# Minibinder mutations at the interface with an ArsR family regulator

The target was a DNA-binding transcriptional regulator of the ArsR family.

Target sequence: MATDRLTLEDRRYIAARLADGTPYAEIARHLDRPTSTISREVNRNGGPRRYRPELAQRATAARARRRPGVAAPPGPAATDGRDPRAVRGVRDELTAMIAHTGLPPMAARVLTELFTTDAGRLTAAELTGRLRVSPASISKAVADLERQGLLRRERAPRDRRDHYVIDDDVWIRAWVASVRMNLLLAEGTRRAAEVLGPGTPAGGRLQGTSQFLERVMHDMTRTAERWLHEHGAVTAIVAGDEGPTAVLS

Starting binder sequence: MSPLEEIVELIRSGRPISAVFLIEELIRKGKITLEDLFDKLYERVNISVVLERDDGGFKVEITASGDTNPKDFENVVAVFKLFLEMMKSDQ

Modelled complex:
Amino acid sequence: MATDRLTLEDRRYIAARLADGTPYAEIARHLDRPTSTISREVNRNGGPRRYRPELAQRATAARARRRPGVAAPPGPAATDGRDPRAVRGVRDELTAMIAHTGLPPMAARVLTELFTTDAGRLTAAELTGRLRVSPASISKAVADLERQGLLRRERAPRDRRDHYVIDDDVWIRAWVASVRMNLLLAEGTRRAAEVLGPGTPAGGRLQGTSQFLERVMHDMTRTAERWLHEHGAVTAIVAGDEGPTAVLS
Amino acid sequence: MSPLEEIVELIRSGRPISAVFLIEELIRKGKITLEDLFDKLYERVNISVVLERDDGGFKVEITASGDTNPKDFENVVAVFKLFLEMMKSDQ
Repeated sequence: MATDRLTLEDRRYIAARLADGTPYAEIARHLDRPTSTISREVNRNGGPRRYRPELAQRATAARARRRPGVAAPPGPAATDGRDPRAVRGVRDELTAMIAHTGLPPMAARVLTELFTTDAGRLTAAELTGRLRVSPASISKAVADLERQGLLRRERAPRDRRDHYVIDDDVWIRAWVASVRMNLLLAEGTRRAAEVLGPGTPAGGRLQGTSQFLERVMHDMTRTAERWLHEHGAVTAIVAGDEGPTAVLS
Repeated sequence: MSPLEEIVELIRSGRPISAVFLIEELIRKGKITLEDLFDKLYERVNISVVLERDDGGFKVEITASGDTNPKDFENVVAVFKLFLEMMKSDQ
């Protein structure tokens, strides 16, 4: 197991994999480090295109010499090398927006933390520490998010603890779920219109609602599919399923 | 065109999201079965799909042959990834 600090050898590995276009999460798995450690390291040292391991090593030593008693904001904030105040501000804003969509407040906080962490993965202990709430609150929020398909549970080969993961395709999956709900409502309002009589005021209203939903959802789906095709983004839906066999669960 | 052929044509034309909505509707209404769909995918696009149910939920294994069009494989994987999410949310 590597120590708490990145070594020069670790930094050289990071540089080589960044040149290959390797995601931070894969680099982190190889080094047996949190992905936030990798993303923070890279972002603090010029970003993925300008990262140089020897310069990063020296910059880290220089930062360690700064006034320790007025040290950088608390490490648990895990801001991937960004300004902690700015990150806290956007996290608070996103949490409020997400909660207004109907998600329970704690689930919104957990989802926001995952969205705004470069690795897109955290353990229960990390969530508990960052959000300063009970493990039971985290467990309940995570179970709710997992049931809704907004995160998944993953066990790393070298970590006995489960990681909660948000995938790159979460926004597509969330949007698909919303479309499905509207299509079901279109079916329900169509049936209600038949029962009440489509020529009546209530029946006519329901039939119009059904027709609107069906038309809009169909057209949105076609537009989304065209966009995904034009941007090569169907690959994001299937990312990680390479080779002649894919196993899904 | 039969419902199964319509699903295949959506997959082959790069419309996996439309395909999954059609699959869900047709299965929910009892118009097709998953076995019928698996057979049609094997026949039409050379893709084998195996579904396993276990205590932890569903597991789907999707296997291509050397004759499989890579785009068809990608679309089928997308379809079943989205389908499994729908099945989980119904619980």

All structures and changes in binding described here were computed, not measured.

## Helical contacts

In round 1, the p.Arg15Asn/p.Phe21His/p.Arg28Gln variant showed far poorer predicted binding than the starting design, which remained the baseline. Loop residue Arg15 and helix 2 residue Arg28 had formed salt bridges with target Glu225 and Glu187, respectively, while Phe21 had covered a largely nonpolar patch around target Val176, Val179 and Leu183. The variant could not be placed reliably, so the damaging mutation was not identified.

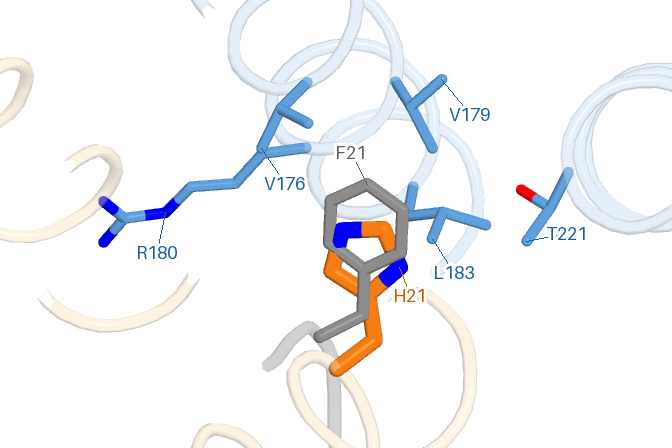
The p.Phe21His site with target Val176, Val179, Arg180, Leu183 and Thr221, showing the old side chain in gray, the new one in orange and target residues in blue. In every panel, a dashed line is a polar contact in that particular model; only those that persist from model to model count as bonds in the text.

Round 2 compared the baseline with p.Pro16Leu/p.Phe73His/p.Ala78Asn, and the better predicted binder was the baseline. In helix 4, Phe73 had rested against target Pro244 and Thr245, whereas His73 found no lasting partner. Leu16 and Asn78 only grazed the target. The binder shifted and lost the backbone hydrogen bond from its Val60 to target Leu248, suggesting that the nonpolar ring had helped hold it in place.

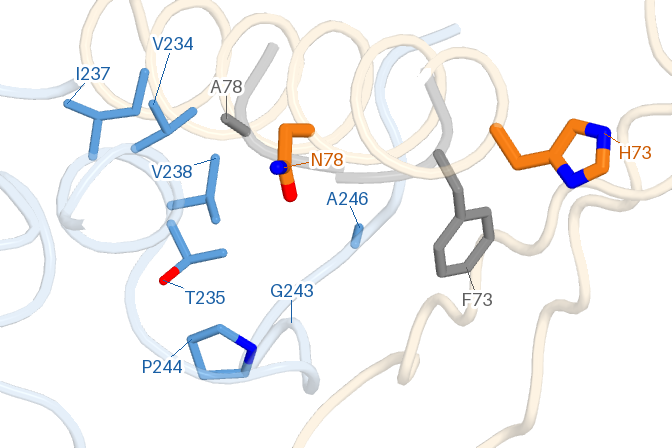
The p.Phe73His/p.Ala78Asn sites with target Val234, Ile237, Pro244 and Ala246.

With p.Phe21Leu/p.Ala78Tyr/p.Leu82Phe in round 3, predicted binding went up, and the variant became the baseline. Where Ala78 had made no stable contact, Tyr78 reached target Leu228 and Val234 and hydrogen-bonded to the Ala233 backbone. Phe82 extended the contact with target Val176 to Ile172, Arg173 and Leu228, while the smaller Leu21 retained target Val179, Arg180 and Leu183. Greater burial of nonpolar surface by helix 4 was a plausible cause, although no mutation was tested alone.

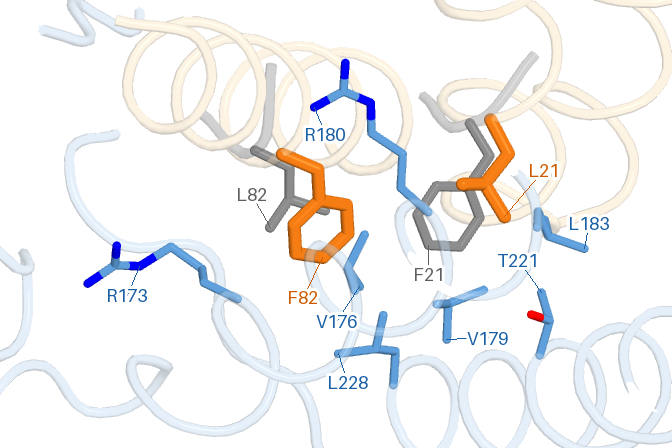
The p.Phe21Leu/p.Leu82Phe sites with target Arg173, Val176, Val179, Leu183 and Leu228.

## Loops, strand 2 and helix 4

In round 4, p.Asn46Gly/p.Gly66Pro seemed to improve the modelled association, and both loop mutations were carried forward. Position 46 had no persistent target contact before or after, and Pro66, like the glycine it replaced, merely brushed the region of target Glu242. Nearby, binder Thr63 gained a hydrogen bond to target Thr245. The direct contacts explained little; glycine may have eased one turn while proline stiffened another.

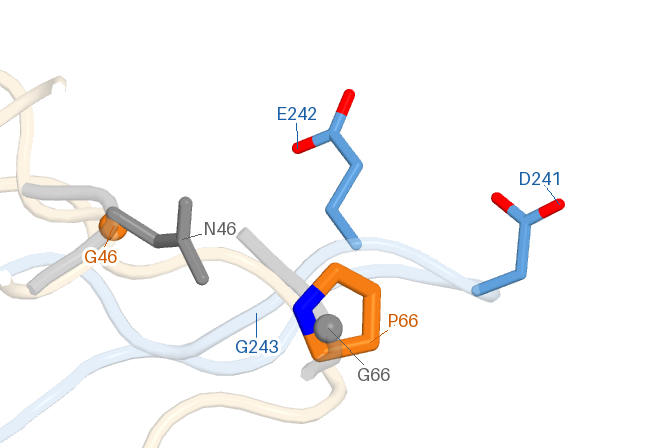
The p.Gly66Pro/p.Asn46Gly mutations, with target Asp241, Glu242 and Gly243.

For round 5, p.Ala64Gly/p.Tyr78Glu/p.Leu84Ala was built from the baseline. It was predicted to be much the weaker binder and was dropped. Glu78 lost the tyrosine's hold on target Leu228, Gly232, Ala233 and Val234, and Ala84 no longer reached target Leu248. In strand 2, Gly64 kept its backbone hydrogen bond to target Pro244 but had no side chain to lay against it. The combined loss of nonpolar contact probably accounted for the decline.

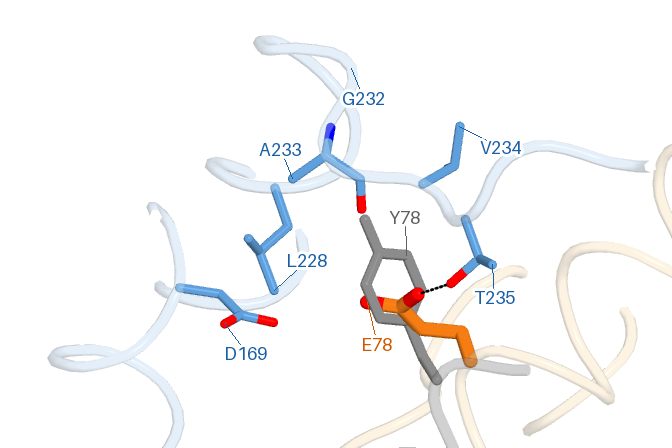
The p.Tyr78Glu site with target Leu228, Gly232, Ala233 and Val234.

The round 6 variant, p.Gly14Tyr/p.Thr63Ile/p.Phe73Trp, showed essentially unchanged predicted binding and was not retained. Tyr14 reached from its loop to target His229, and Trp73 added target Val234 and Ala246 to the phenylalanine's contacts. Ile63, lacking a hydroxyl, gave up the hydrogen bond to target Thr245. Position 73 evidently had room for a larger ring, but gains and losses may have cancelled.

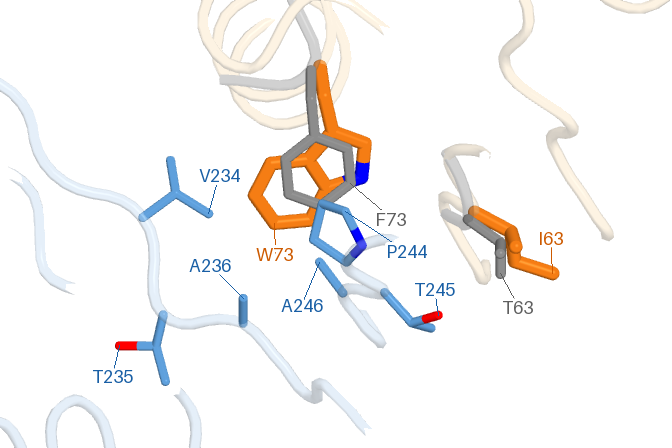
The p.Phe73Trp/p.Thr63Ile sites with target Val234, Ala236, Pro244, Thr245 and Ala246.

Between the baseline and p.Val60Ile/p.Ile62Leu in round 7, neither was the better predicted binder, so the baseline stayed. These strand 2 positions kept their backbone hydrogen bonds to target Leu248 and Ala246, respectively. Such strand pairing uses main-chain atoms, which probably explained why similar aliphatic side chains were interchangeable.

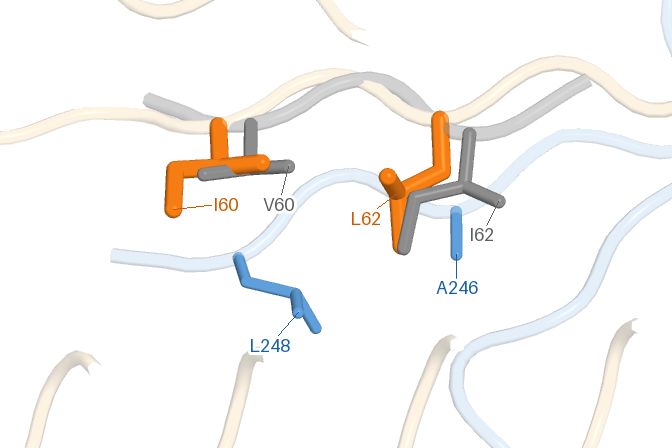
The p.Ile62Leu/p.Val60Ile sites with target Ala246 and Leu248.

With p.Leu21Asp/p.Phe58Trp/p.Glu74Lys in round 8, predicted binding stayed about level, and the baseline was kept. Asp21 surrendered most of the leucine's contacts, and binder Arg28 and Lys29 lost their salt bridges to target Glu187. In helix 4, Lys74 stayed against target Val234 and added hydrogen bonds to the backbone of Leu228, His229 and Gly232. A lysine suits the exposed carbonyls at a helix end and may have offset the losses. Trp58 remained peripheral.

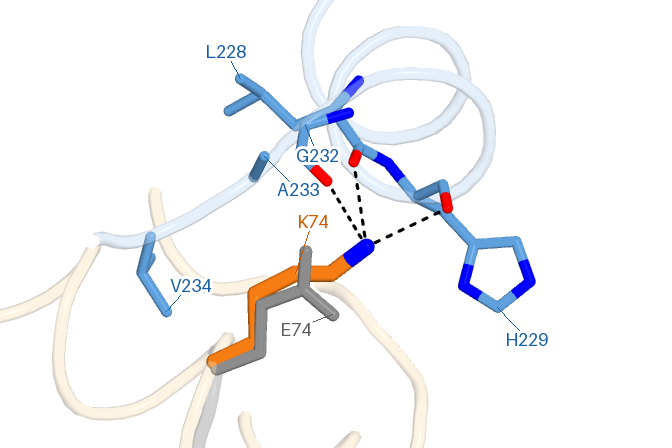
The p.Glu74Lys site with target Leu228, His229, Gly232 and Val234.

In round 9, the modelled association seemed to improve with p.Lys59Val/p.Ile62Leu/p.Glu85Tyr, which became the baseline. Near the end of helix 4, Tyr85 traded the glutamate's salt bridge with target Arg173 for a broad contact with Gly149, Leu150, Arg173, Ala174 and Ala177. Val59 touched target Val247 more lightly than lysine had, and Leu62 preserved the strand pairing. The ring's coverage may have helped, as may valine's preference for strands, but their contributions were not separated.

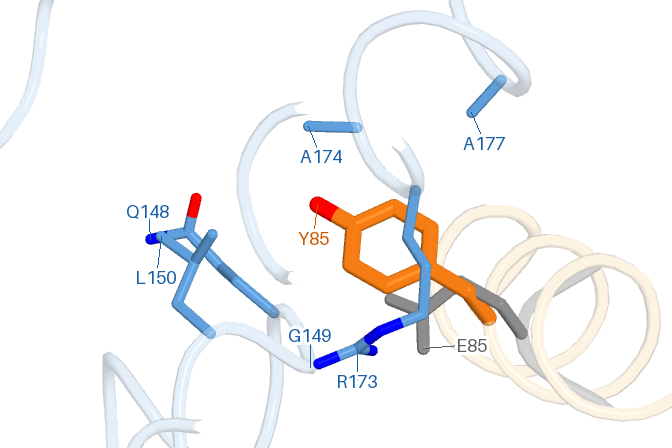
The p.Glu85Tyr site with target Gly149, Leu150, Arg173, Ala174 and Ala177.

Round 10 introduced p.Gly14Arg/p.Arg28Phe/p.Phe73Gln into the baseline, giving a weaker predicted binder that was discarded. Arg14 reached target His229, but Phe28 forfeited the salt bridge to target Glu187. Gln73 replaced the ring's contacts with target Ile237, Pro244 and Thr245 with a hydrogen bond to the Gly243 backbone. As with His73, the binder moved, again suggesting a need for a hydrophobic side chain here.

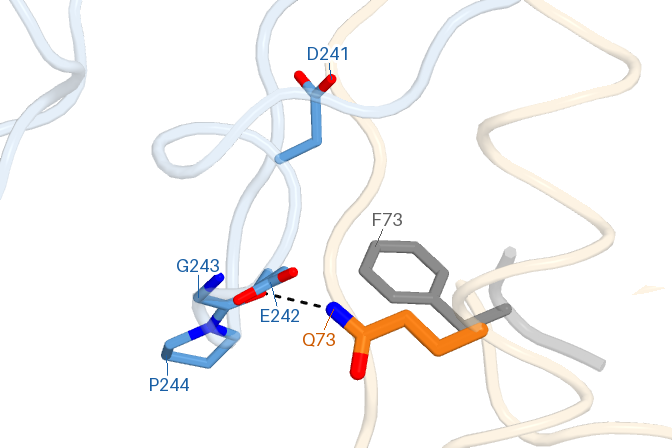
The p.Phe73Gln site with target Glu242, Gly243 and Pro244, the old binder overlaid on the new pose.

## Strand pairing and its surroundings

In round 11, p.Lys29Tyr/p.Glu61Trp/p.Thr63Leu showed little change in predicted binding and was set aside. Tyr29 replaced the salt bridge to target Glu187 with a hydrogen bond and side-chain contact. On strand 2, Trp61 and Leu63 lay against target Val247 and Thr245, respectively. They also met a region distant in sequence, Trp61 reaching target Ala62 and Arg63, and Leu63 reaching target Arg58 and Ala59. The contacts did not reveal why this added surface brought no benefit.

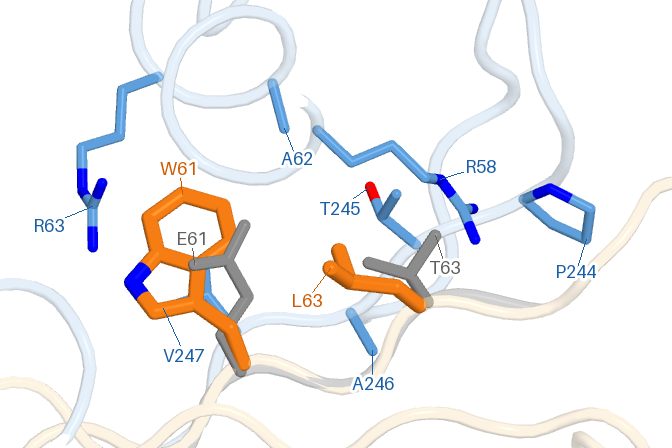
The p.Glu61Trp/p.Thr63Leu sites with target Arg58, Ala62, Arg63, Thr245 and Val247, the old binder overlaid on the new pose.

Round 12 set p.Phe58Met/p.Lys71Glu against the baseline; neither was predicted to bind better, and the baseline stood. Met58, like phenylalanine, only skimmed target Leu248 and Ser249, while Glu71 in helix 4 lost a faint contact with target His229. Both positions seemed too marginal for these changes to matter.

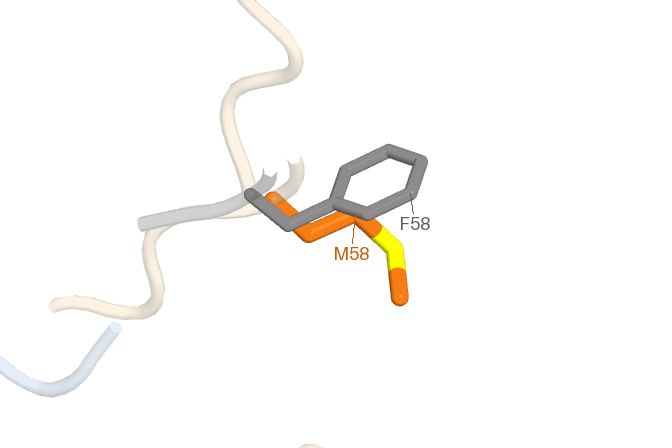
The p.Phe58Met site, with no target residue near enough to be drawn.

With p.Phe58Met/p.Val60Ile/p.Tyr85Gly in round 13, predicted binding stayed roughly where it was, as did the baseline. Met58 remained at the edge, and Ile60 still paired with target Leu248. Gly85, however, lost the whole tyrosine contact around target Leu150 and Arg173. The contacts did not explain this tolerance, which cautioned against crediting the tyrosine ring with the gain in round 9.

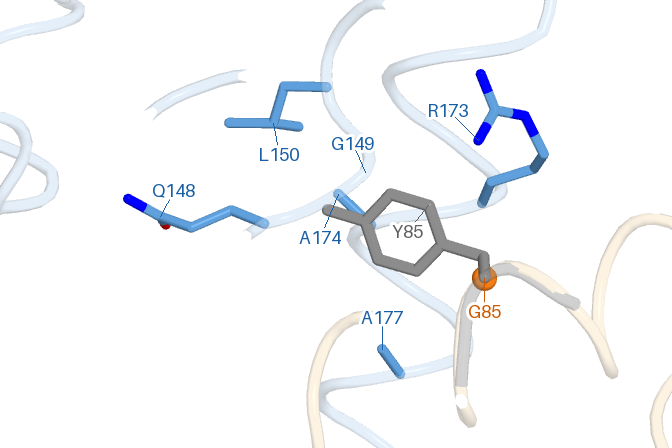
The p.Tyr85Gly site with target Gly149, Leu150, Arg173, Ala174 and Ala177.

In round 14, p.Leu62Tyr/p.Thr63Gln/p.Ser89Ile seemed to weaken the modelled association and was not adopted. Tyr62 leaned on target Leu248 but lost the backbone hydrogen bond to Ala246 that both isoleucine and leucine had supported. Gln63 loosened the contact with target Thr245, and Ile89 in helix 4 made only glancing contacts. The bulky ring may have disturbed the strand pairing.

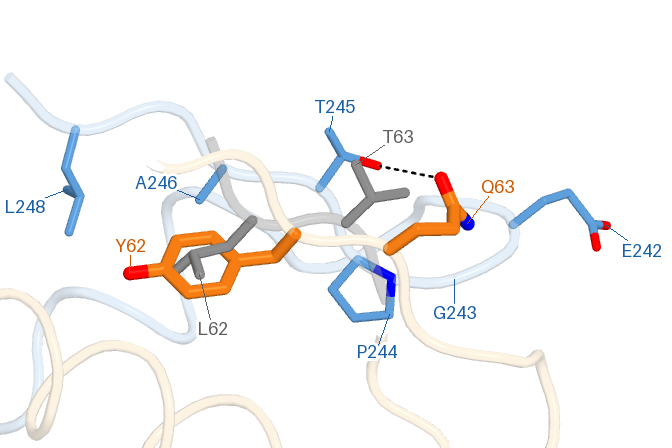
The p.Leu62Tyr/p.Thr63Gln sites with target Thr245, Ala246 and Leu248.

## Helix 2 and its neighbours

The p.Glu24Asp/p.Lys81Met variant of round 15 was built from the baseline. Predicted to be neither stronger nor weaker, it was not kept. In helix 2, the shorter Asp24 preserved the salt bridge to target Arg180. In helix 4, Met81 gave up the salt bridge to target Asp169 and the contact with Leu248, settling against Asp169 and Arg173 instead. That charge pair therefore appeared replaceable.

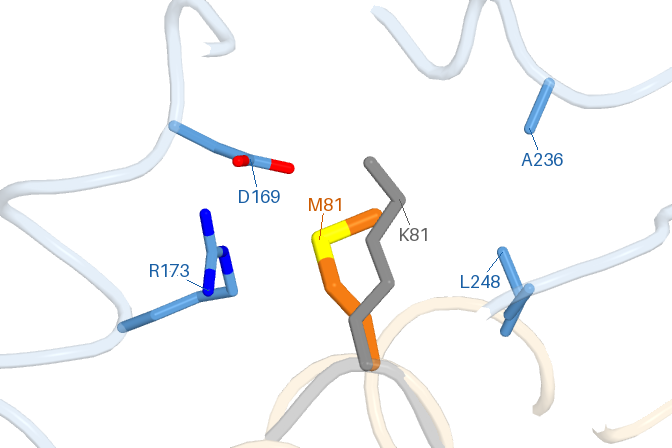
The p.Lys81Met site with target Asp169, Arg173 and Leu248.

In round 16, p.Glu24Pro/p.Phe80Gln/p.Phe82Tyr showed far poorer predicted binding and was rejected. No dependable complex emerged, so any explanation was tentative. Pro24 removed the charge that had paired with target Arg180 and could have distorted helix 2. Phe80 had scarcely met the target, so glutamine there may have harmed the binder's own fold. Tyr82 added a hydroxyl to a ring that had sat against target Val176 and Leu228.

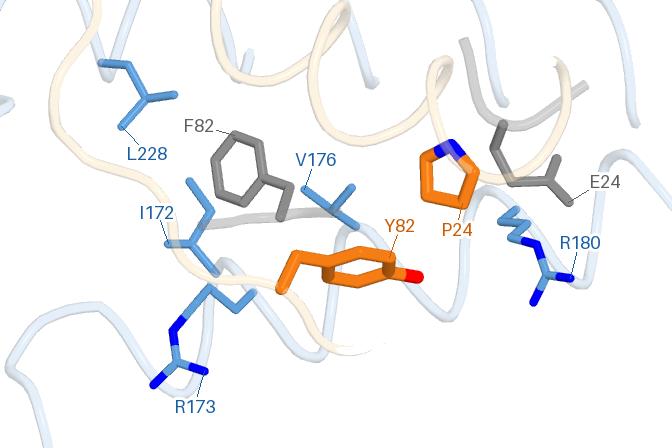
The p.Phe82Tyr/p.Glu24Pro sites with target Arg173, Val176, Arg180 and Leu228, the variant overlaid on the earlier design's pose.

Of the baseline and p.Leu21Met/p.Lys29Tyr/p.Ala64Leu in round 17, the better predicted binder was the baseline. Met21 added target Val176 to the leucine's contacts, Tyr29 engaged target Glu187 as in round 11, and Leu64 kept both the backbone bond and the side-chain contact with target Pro244. Elsewhere, binder Val77 lost target Ile237 and binder Tyr85 lost target Leu150. Crowding by the larger side chains was possible, but the contacts gave no clear cause.

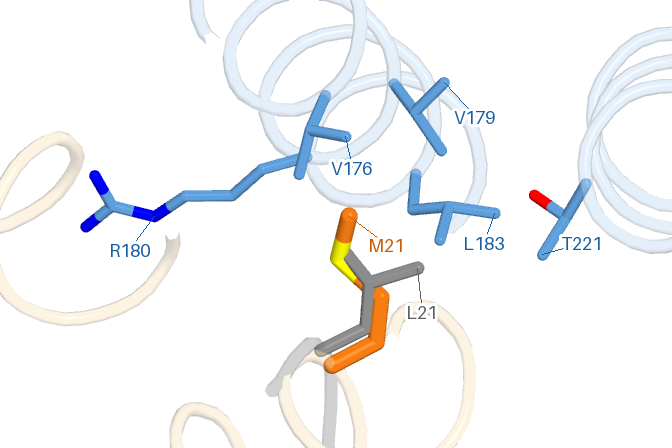
The p.Leu21Met site with target Val176, Val179, Arg180, Leu183 and Thr221.

## The interface as a whole

The best design came from round 9 and carried p.Phe21Leu/p.Asn46Gly/p.Lys59Val/p.Ile62Leu/p.Gly66Pro/p.Ala78Tyr/p.Leu82Phe/p.Glu85Tyr. Its interface was modelled with confidence, and it was predicted to bind far better than the starting design.

Final binder sequence: MSPLEEIVELIRSGRPISAVLLIEELIRKGKITLEDLFDKLYERVGISVVLERDDGGFVVELTASPDTNPKDFENVVYVFKFFLYMMKSDQ

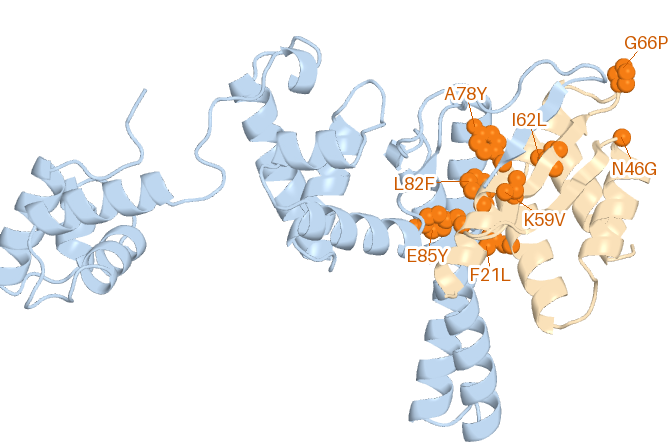
The whole final complex, with the target in pale blue, the binder in pale orange and side chains differing from the start as orange spheres.

The predictions favored nonpolar coverage of the surface around target Val176, Leu228 and Val234, supplied by binder Ile17, Tyr78 and Phe82. They also favored a hydrophobic aromatic residue at binder position 73 against target Pro244, and backbone pairing with target Pro244, Ala246 and Leu248, supported by alanine at binder position 64 and aliphatic residues at 60 and 62. Around these contacts, the best design kept an acidic residue at position 24 facing target Arg180, and basic residues at 15, 28 and 29 facing target Glu225 and Glu187. Binder positions 21, 58, 81 and 85 were more permissive.

Because mutations were tested in groups, the cautions were provisional. The predictions disfavored variants with polar residues at binder position 73, a small or acidic residue in place of Tyr78, a bulky ring at 62 or a proline within helix 2. Extra contact alone did not ensure stronger predicted binding, and the favored designs added nonpolar coverage while keeping the strand pairing intact.